The target was an HTH luxR-type domain-containing protein from Actinomycetes.

Target sequence: MAESLSPREAEALSLVARGLTNAEIGRSLFIGETTVKTHLLRVFGKLGVSDRTAAVTTAMDRGLLNR

Starting nanobody (VHH), numbered sequentially along the chain: EVQLQASGGGLVQAGGSLRLSCAASGRTSRLSVMAWFRQAPGKEREFVTAIFLRSGSTSYTDSVKGRFTISRDNAKNTVYLEMNSLKPEDTAVYYCATGDRDSPYGLLDEKSYNYWGQGTQVTVSS

Computed backbone of the complex, before any changes:
């Protein structure tokens, strides 16, 4: 069973789904761009995917995010 | 330093509707996820739904999809839970929760949330 996303990881991914860059996500969440990258790498590992598009698609397919 | 006030509970017949509110006060600028949990008598507290305050995206547990709708009013720092087609199985104390910290636990885990409201009782009779 894949690990579930934490609230911060899911929040970051929800902003990816809205089209924000890592820099924009960092500004929105009051964290550095490097921290955003770390969150997203953890998301990719937890979801078993290798890129941002796959991460968003997978999270929506699993019901972790809805529009 | 964040306070949550949940309200809107009550007694309703099966098939009825209720609207819960959760108002946040204090240092709300760093809040990210507002979630509703519920605890029925003799059961563990369980995740119901969440809204991501920056994106507006939502998540729902399967048993409430299509019946419950979470929404937000960022100007009032308040989220709402519209509960329709209520069933006796929905009887529980409903808690709102939020957090402003990184968590090693998942979105559905109550341990991920460090600010909690007092809870509001929802009772659905047949």
């Amino acid at each position: 069973m894949a690990e579930s996303l934490s609230p911060r990881e899911a929040e970051a991914l929800s902003l990816v789904a809205r089209g924000l860059t890592n820099a924009e996500i960092g500004r929105s969440l009051f964290i550095g761009e490097t921290t955003v990258k770390t969150h997203l790498l953890r998301v990719f590992g937890k979801l078993g995917v290798s890129d941002r598009t796959a991460a968003v698609t997978t999270a929506m397919d699993r019901g972790l995010l809805n529009r | 330093e964040v306070q949550l006030q949940a309200s809107g509970g009550g007694l309703v017949q099966a098939g009825g509707s209720l609207r819960l509110s959760c108002a946040a006060s204090g240092r709300t600028s760093r809040l990210s996820v507002m979630a509703w949990f519920r605890q029925a008598p003799g059961k563990e507290r369980e995740f119901v739904t969440a809204i991501f305050l920056r994106s507006g995206s939502t998540s729902y547990t399967d048993s409430v999809k299509g019946r419950f709708t979470i929404s937000r009013d960022n100007a009032k720092n308040t989220v709402y839970l519209e509960m329709n087609s209520l069933k006796p199985e929905d009887t529980a104390v409903y808690y709102c929760a939020t957090g402003d910290r990184d968590s090693p636990y998942g979105l559905l885990d109550e341990k991920s949330y460090n600010y909690w409201g007092q809870g509001t009782q929802v009772t659905v009779s047949s």

All structures and binding outcomes described here came from computation, and none was measured.

The first variant carried F52Y/L107T. In the binder's CDR2, F52 had rested against target residues A10, E11, S14 and L65, while L107 in CDR3 had lain on P7 and formed a main-chain hydrogen bond with L5. With the binder modified through F52Y/L107T, its predicted affinity fell sharply, and the starting design remained the running best. No reliable complex could be modelled. Both replacements put a hydroxyl beside a partly nonpolar surface, which may have been costly, but their effects could not be separated.

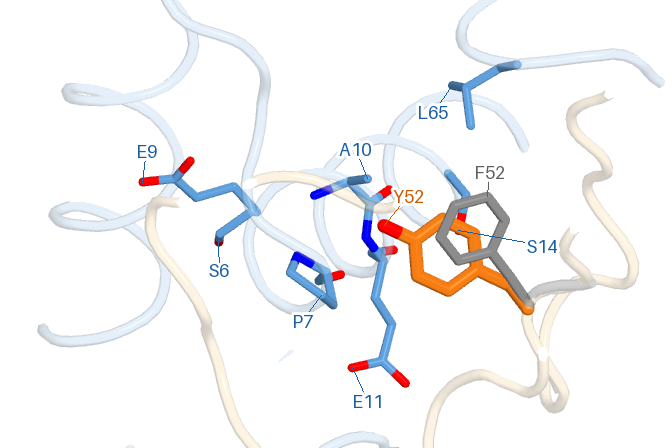
F52Y laid onto the earlier design's pose near target A10, E11, S14 and L65, with the old side chain gray, the new one orange and target residues blue. Here and below, any dashes link polar atoms that lie close in one sampled model; the text follows the consensus of the predictions, so the two can differ.

Next came S57F/S103T. The binder's S57, in CDR2, had only grazed target S14, L65 and N66, and S103 in CDR3 had just reached S6 and P7. The predicted consequence was greatly strengthened binding, and this variant became the running best. F57 spread across the target's helical S14, A17, R18 and M60 and the C-terminal L65, N66 and R67, while the binder's T58 gained a hydrogen bond to the N66 backbone. T103 stayed as peripheral as the serine. The contacts suggested that the ring filled an underused space between the helices and the tail, although the two replacements were not tested apart here.

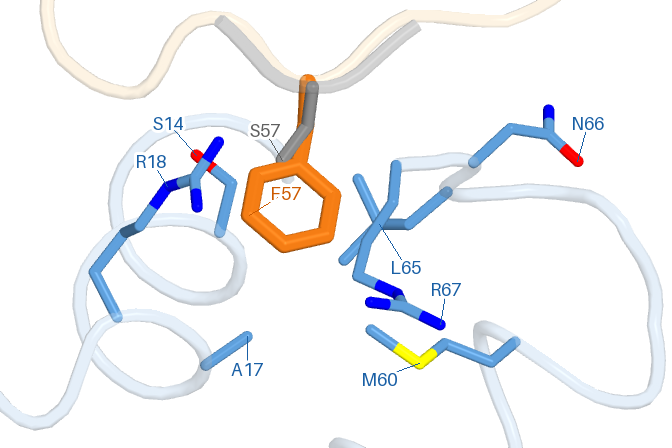
S57F with target S14, A17, R18, M60, L65, N66 and R67.

F57H exchanged that phenyl ring, which had spanned the target's helices and tail, for an imidazole. If the binder took on F57H, the prediction ran, its engagement would be severely impaired, so F57 stayed. Histidine still reached target S14, R18 and L65 through R67, but no longer A17 or M60. The binder's S55 also lost L15, and T58 lost its recently gained hydrogen bond. A smaller, more polar ring was probably a poor match for the nonpolar part of this site.

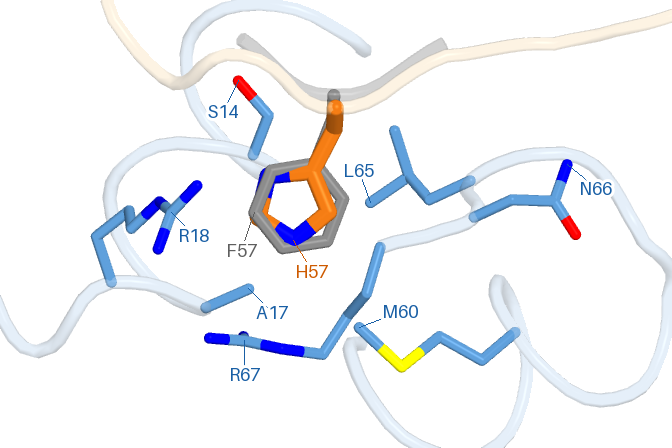
F57H with target S14, A17, R18, M60, L65, N66 and R67.

S55A removed a hydroxyl from CDR2. The serine had hydrogen-bonded to target S14, leaned on S14 and L15, and bonded to R18 through its backbone. With S55A in place, the target was predicted to be engaged about as well as by the running best, which was left unchanged. Alanine kept the S14 contact and the backbone bond but gave up L15 and the bond to S14. Nearby, the binder's F52 picked up S14 and R54 picked up L29. The hydroxyl seemed dispensable, perhaps because these small adjustments made up for it.

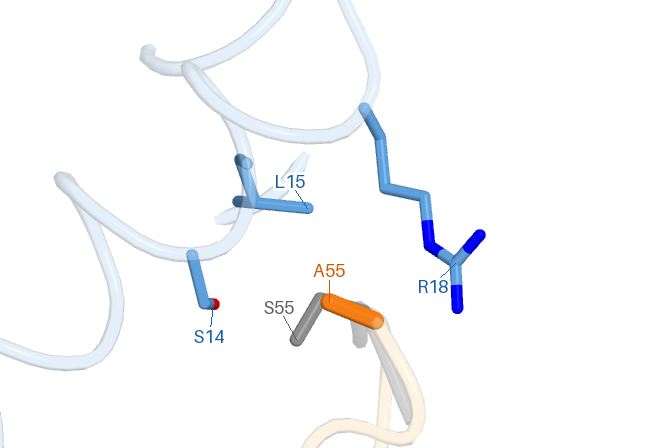
S55A with target S14, L15 and R18.

Y105H altered a CDR3 tyrosine that had only skimmed target S6 and P7. In terms of predicted binding, Y105H made the binder superior to the running best, and it was carried forward. Histidine was just as marginal at the interface, but the binder's T103 now settled against P7. An indirect effect on the shape of the loop was possible, though the contacts of residue 105 itself did not explain the gain.

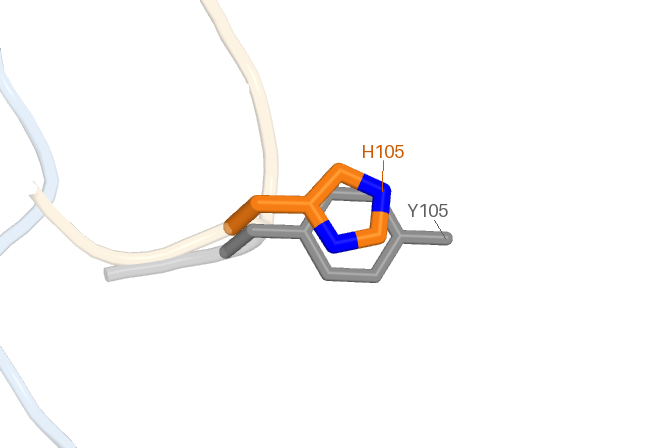
Y105H, with no target residue close enough to be drawn.

D102W/L107M changed two CDR3 positions. D102 had formed a salt bridge with target R8, and L107 had covered P7 while bonding to the L5 main chain. What happened to predicted binding was that it went down, and neither replacement was kept. W102 lay against target R8 and H39, M107 reproduced the leucine's contacts, and the binder's Y113 came against P7. Losing the charge pair was a plausible cause, but the more flexible methionine could also have contributed.

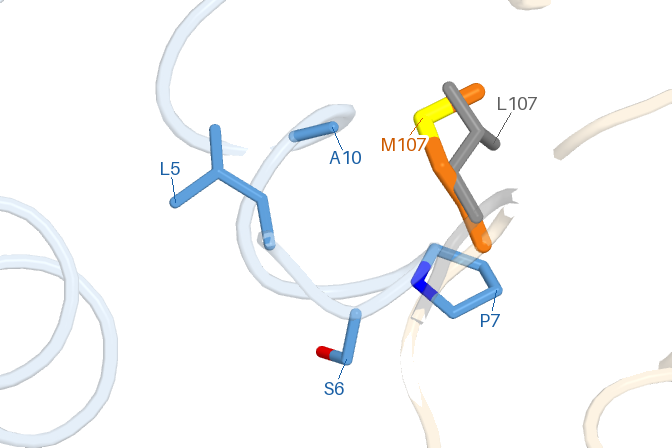
L107M with target L5, S6, P7 and A10.

F52P replaced the CDR2 ring that, in the running best, had sat on target A10, E11 and L65. Once the binder was modified through F52P, its computed affinity dropped steeply, and F52 was retained. The prediction gave no trustworthy pose. Proline offers far less surface than phenylalanine and constrains the backbone, so it may have both emptied this site and distorted the loop.

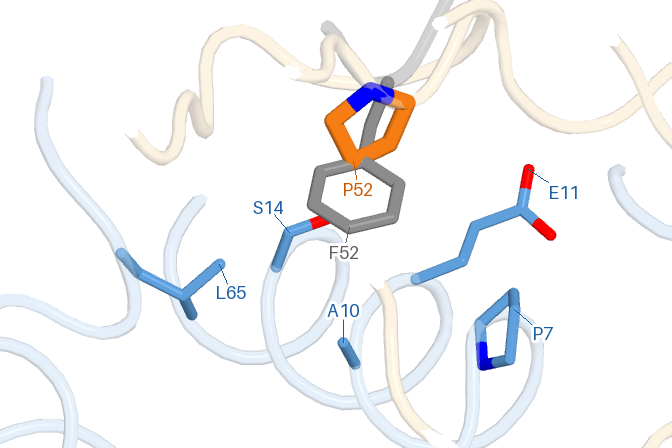
F52P laid onto the earlier design's pose near target P7, A10, E11, S14 and L65.

G106F put a large side chain on a CDR3 glycine that had brushed the target's S4, L5, S6 and P7. The predicted consequence of G106F was greatly weakened binding, and the glycine stayed. No convincing arrangement of the two chains emerged. Light contact evidently did not guarantee spare room: the loop may have passed too close to the target for a side chain, or needed backbone angles that glycine adopts most easily.

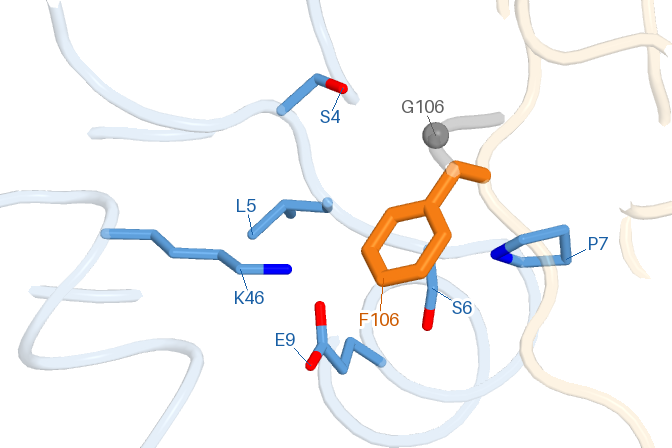
G106F laid onto the earlier design's pose near target S4, L5, S6, P7, E9 and K46.

S55L/S59Y enlarged two CDR2 serines. S55 had touched target S14 and L15, with hydrogen bonds to S14 and R18, and S59 had bonded to the L64 backbone. If the binder took on this pair, its engagement was expected to be heavily impaired, so both serines remained. The pose shifted, and L55 kept only L15. Y59 lay against A10, L64 and L65 and hydrogen-bonded to S14 and the A10 backbone. Although other CDR2 residues found new partners, CDR1 lost the contacts of R30 with target F30 and of S32 with E11. The added bulk probably pushed the binder out of its seat, but neither replacement could be singled out.

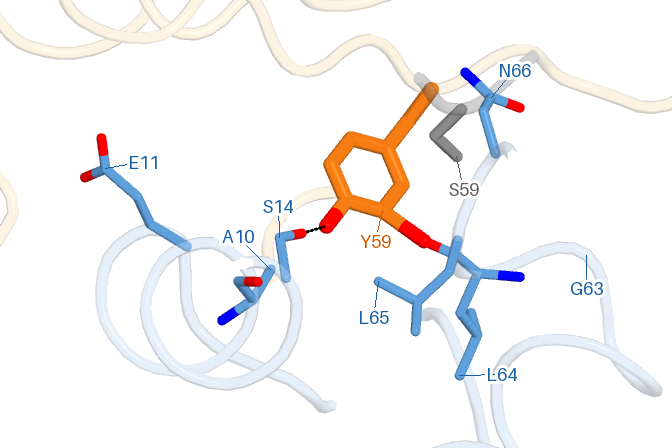
S59Y with target A10, E11, S14, G63, L64, L65 and N66.

L107I moved the branch point of the CDR3 side chain that had rested on target P7, beside the main-chain bond to L5. With L107I in place, the target was predicted to be engaged worse than by the running best, and the replacement was dropped. Isoleucine kept both interactions, but the binder's S32 lost its hydrogen bond to E11. Branching next to the backbone may have nudged the binder slightly, though the local contacts offered no explanation.

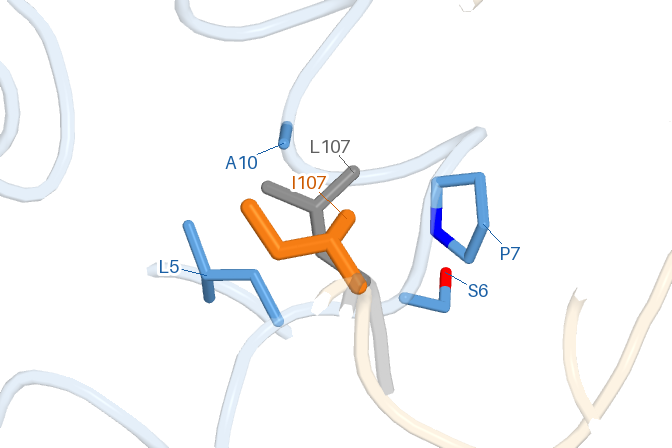
L107I with target L5, S6, P7 and A10.

L107F put an aromatic ring in place of the same leucine, whose partners had been target L5 and P7. For binding the target, L107F presumably made the binder superior to the running best, going by the prediction, and this variant took its place. F107 preserved the main-chain bond and extended its side-chain contact from P7 to L5 and A10. A flat, nonpolar ring likely covered this hydrophobic patch at the start of the helix more completely than leucine had.

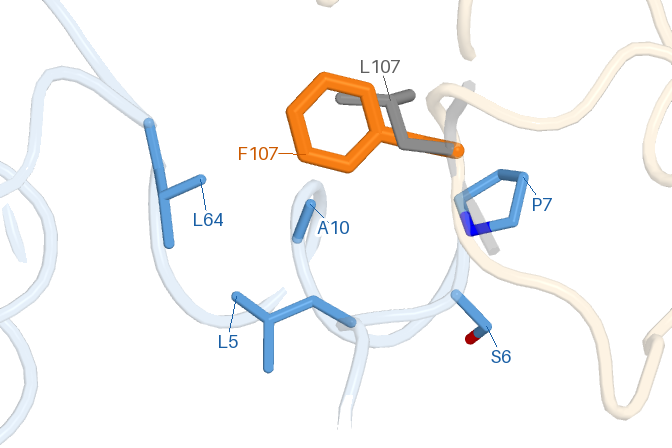
L107F with target L5, S6, P7, A10 and L64.

F52L swapped the CDR2 ring lying on target A10, E11 and L65 for an aliphatic side chain. What happened to computed binding was that it went far down, so F52 remained. The complex could not be placed with confidence. Since leucine is also nonpolar, hydrophobicity alone appeared insufficient. Together with the proline and the tyrosine-containing variants, this suggested a site closely fitted to an unsubstituted phenyl ring.

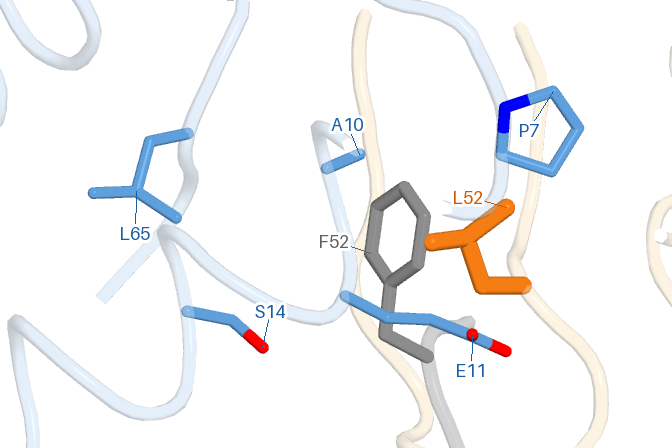
F52L with target P7, A10, E11, S14 and L65.

G106I introduced a branched side chain at the CDR3 glycine that had passed lightly along target S4 through P7. Modified through G106I, the binder showed a large fall in predicted affinity, and G106 was kept. Again there was no dependable pose to inspect. Aromatic and aliphatic side chains had now fared alike here, consistent with a need for glycine's small size or backbone freedom.

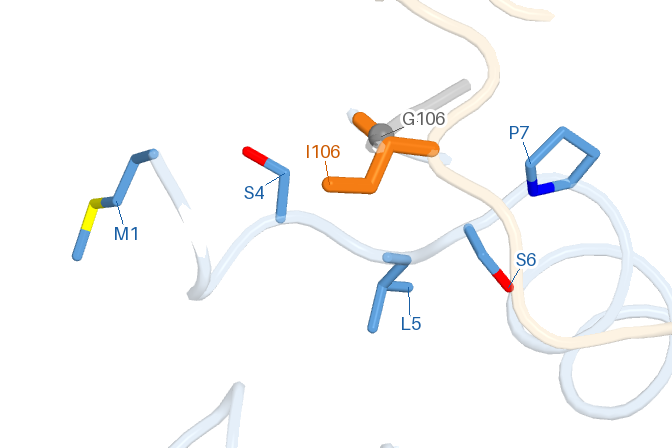
G106I laid onto the earlier design's pose near target M1, S4, L5, S6 and P7.

F57G removed the CDR2 side chain that had contacted target S14, A17, R18, M60 and L65 through R67. The computed consequence was much weaker binding, and the running best stood. Glycine made no lasting contact with the target. The binder's Y60 gained N66, but T58 lost a backbone hydrogen bond to that residue and S32 lost its bond to E11. As with histidine, the result pointed to the phenyl ring as an anchor, which probably also steadied the interactions around it.

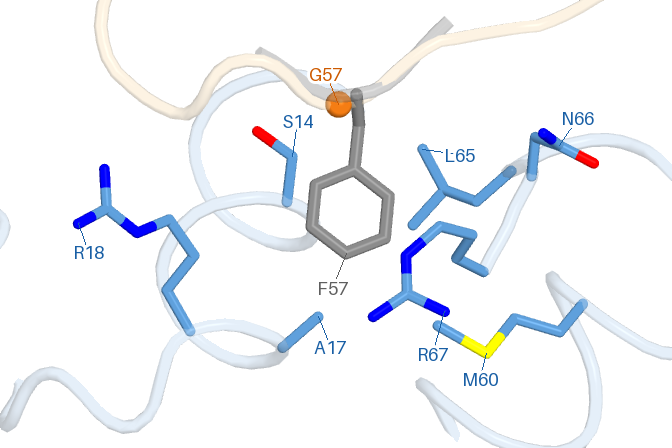
F57G with target S14, A17, R18, M60, L65, N66 and R67.

T58L/F107Y combined replacements in CDR2 and CDR3. T58 had made backbone hydrogen bonds with target N66, and F107 had covered L5, P7 and A10 while bonding to the L5 main chain. If the binder took on T58L/F107Y, its engagement was predicted to be badly impaired, and both were discarded. L58 lost the main-chain pairing with N66 but kept the other bond. Y107 gained a hydrogen bond to the L64 backbone, yet its ring left L5. The binder's R54 and S55 backbones now bonded to E11 while S32 no longer did, F52 traded L65 for P7, and R54 lost its bond to the S28 backbone. The new bonds apparently did not repay this rearrangement, which either replacement could have caused.

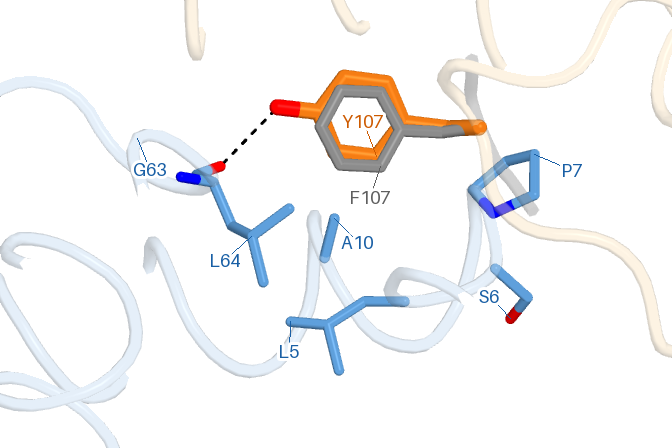
F107Y with target L5, S6, P7, A10, G63 and L64.

F107W enlarged the CDR3 ring that had rested on target L5, P7 and A10. With F107W in place, the target was predicted to be engaged far worse than by the running best, so F107 stayed. Tryptophan kept the same partners and the main-chain bond. The binder's F52 gained S14 and L108 gained E3, but the bond from S32 to E11 disappeared. The indole may have been too large to fit without shifting the binder, although the contacts did not account for the size of the loss.

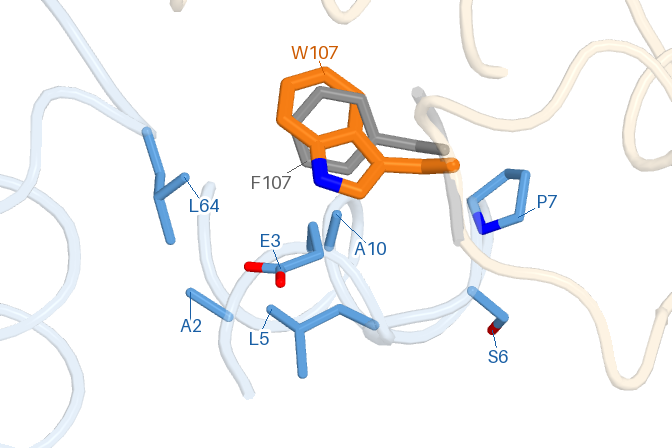
F107W with target A2, E3, L5, S6, P7, A10 and L64.

The best design overall carried S57F/S103T/Y105H/L107F. It was predicted to bind far better than the starting nanobody, with a confidently modelled interface.

Final sequence: EVQLQASGGGLVQAGGSLRLSCAASGRTSRLSVMAWFRQAPGKEREFVTAIFLRSGFTSYTDSVKGRFTISRDNAKNTVYLEMNSLKPEDTAVYYCATGDRDTPHGFLDEKSYNYWGQGTQVTVSS

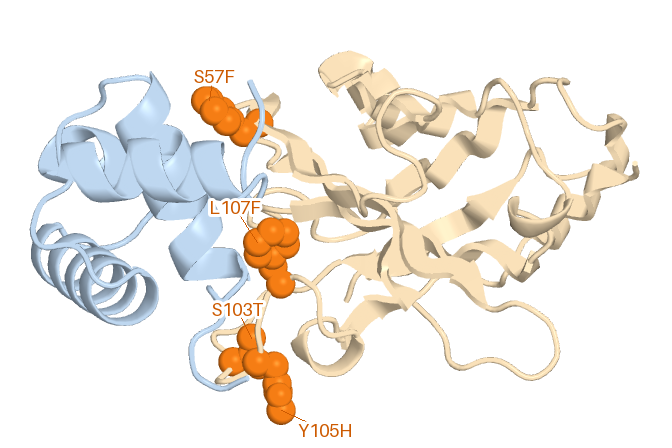
The whole final complex, with the target pale blue, the binder pale orange and the side chains that differ from the start shown as orange spheres.

Against this target, the predictions favored phenylalanine at three binder positions: F52 on target A10, E11 and L65, F57 between the helical S14, A17, R18 and M60 and the C-terminal tail, and F107 on L5, P7 and A10. Around these they favored keeping the main-chain bonds from binder 107 to L5 and from T58 to N66. The bond from S32 to E11 also seemed worth keeping, since it vanished in several variants predicted to bind worse. D102 against R8 and S59 against L64 were best left alone, though both were changed only in pairs. Position 55 accepted serine or alanine, 106 favored glycine, and H105 helped, seemingly indirectly, while the contribution of T103 was never isolated. The predictions argued against shrinking the three rings or making them more polar, against isoleucine or tryptophan at 107, against bulk at 106, and against enlarging 55 and 59 together.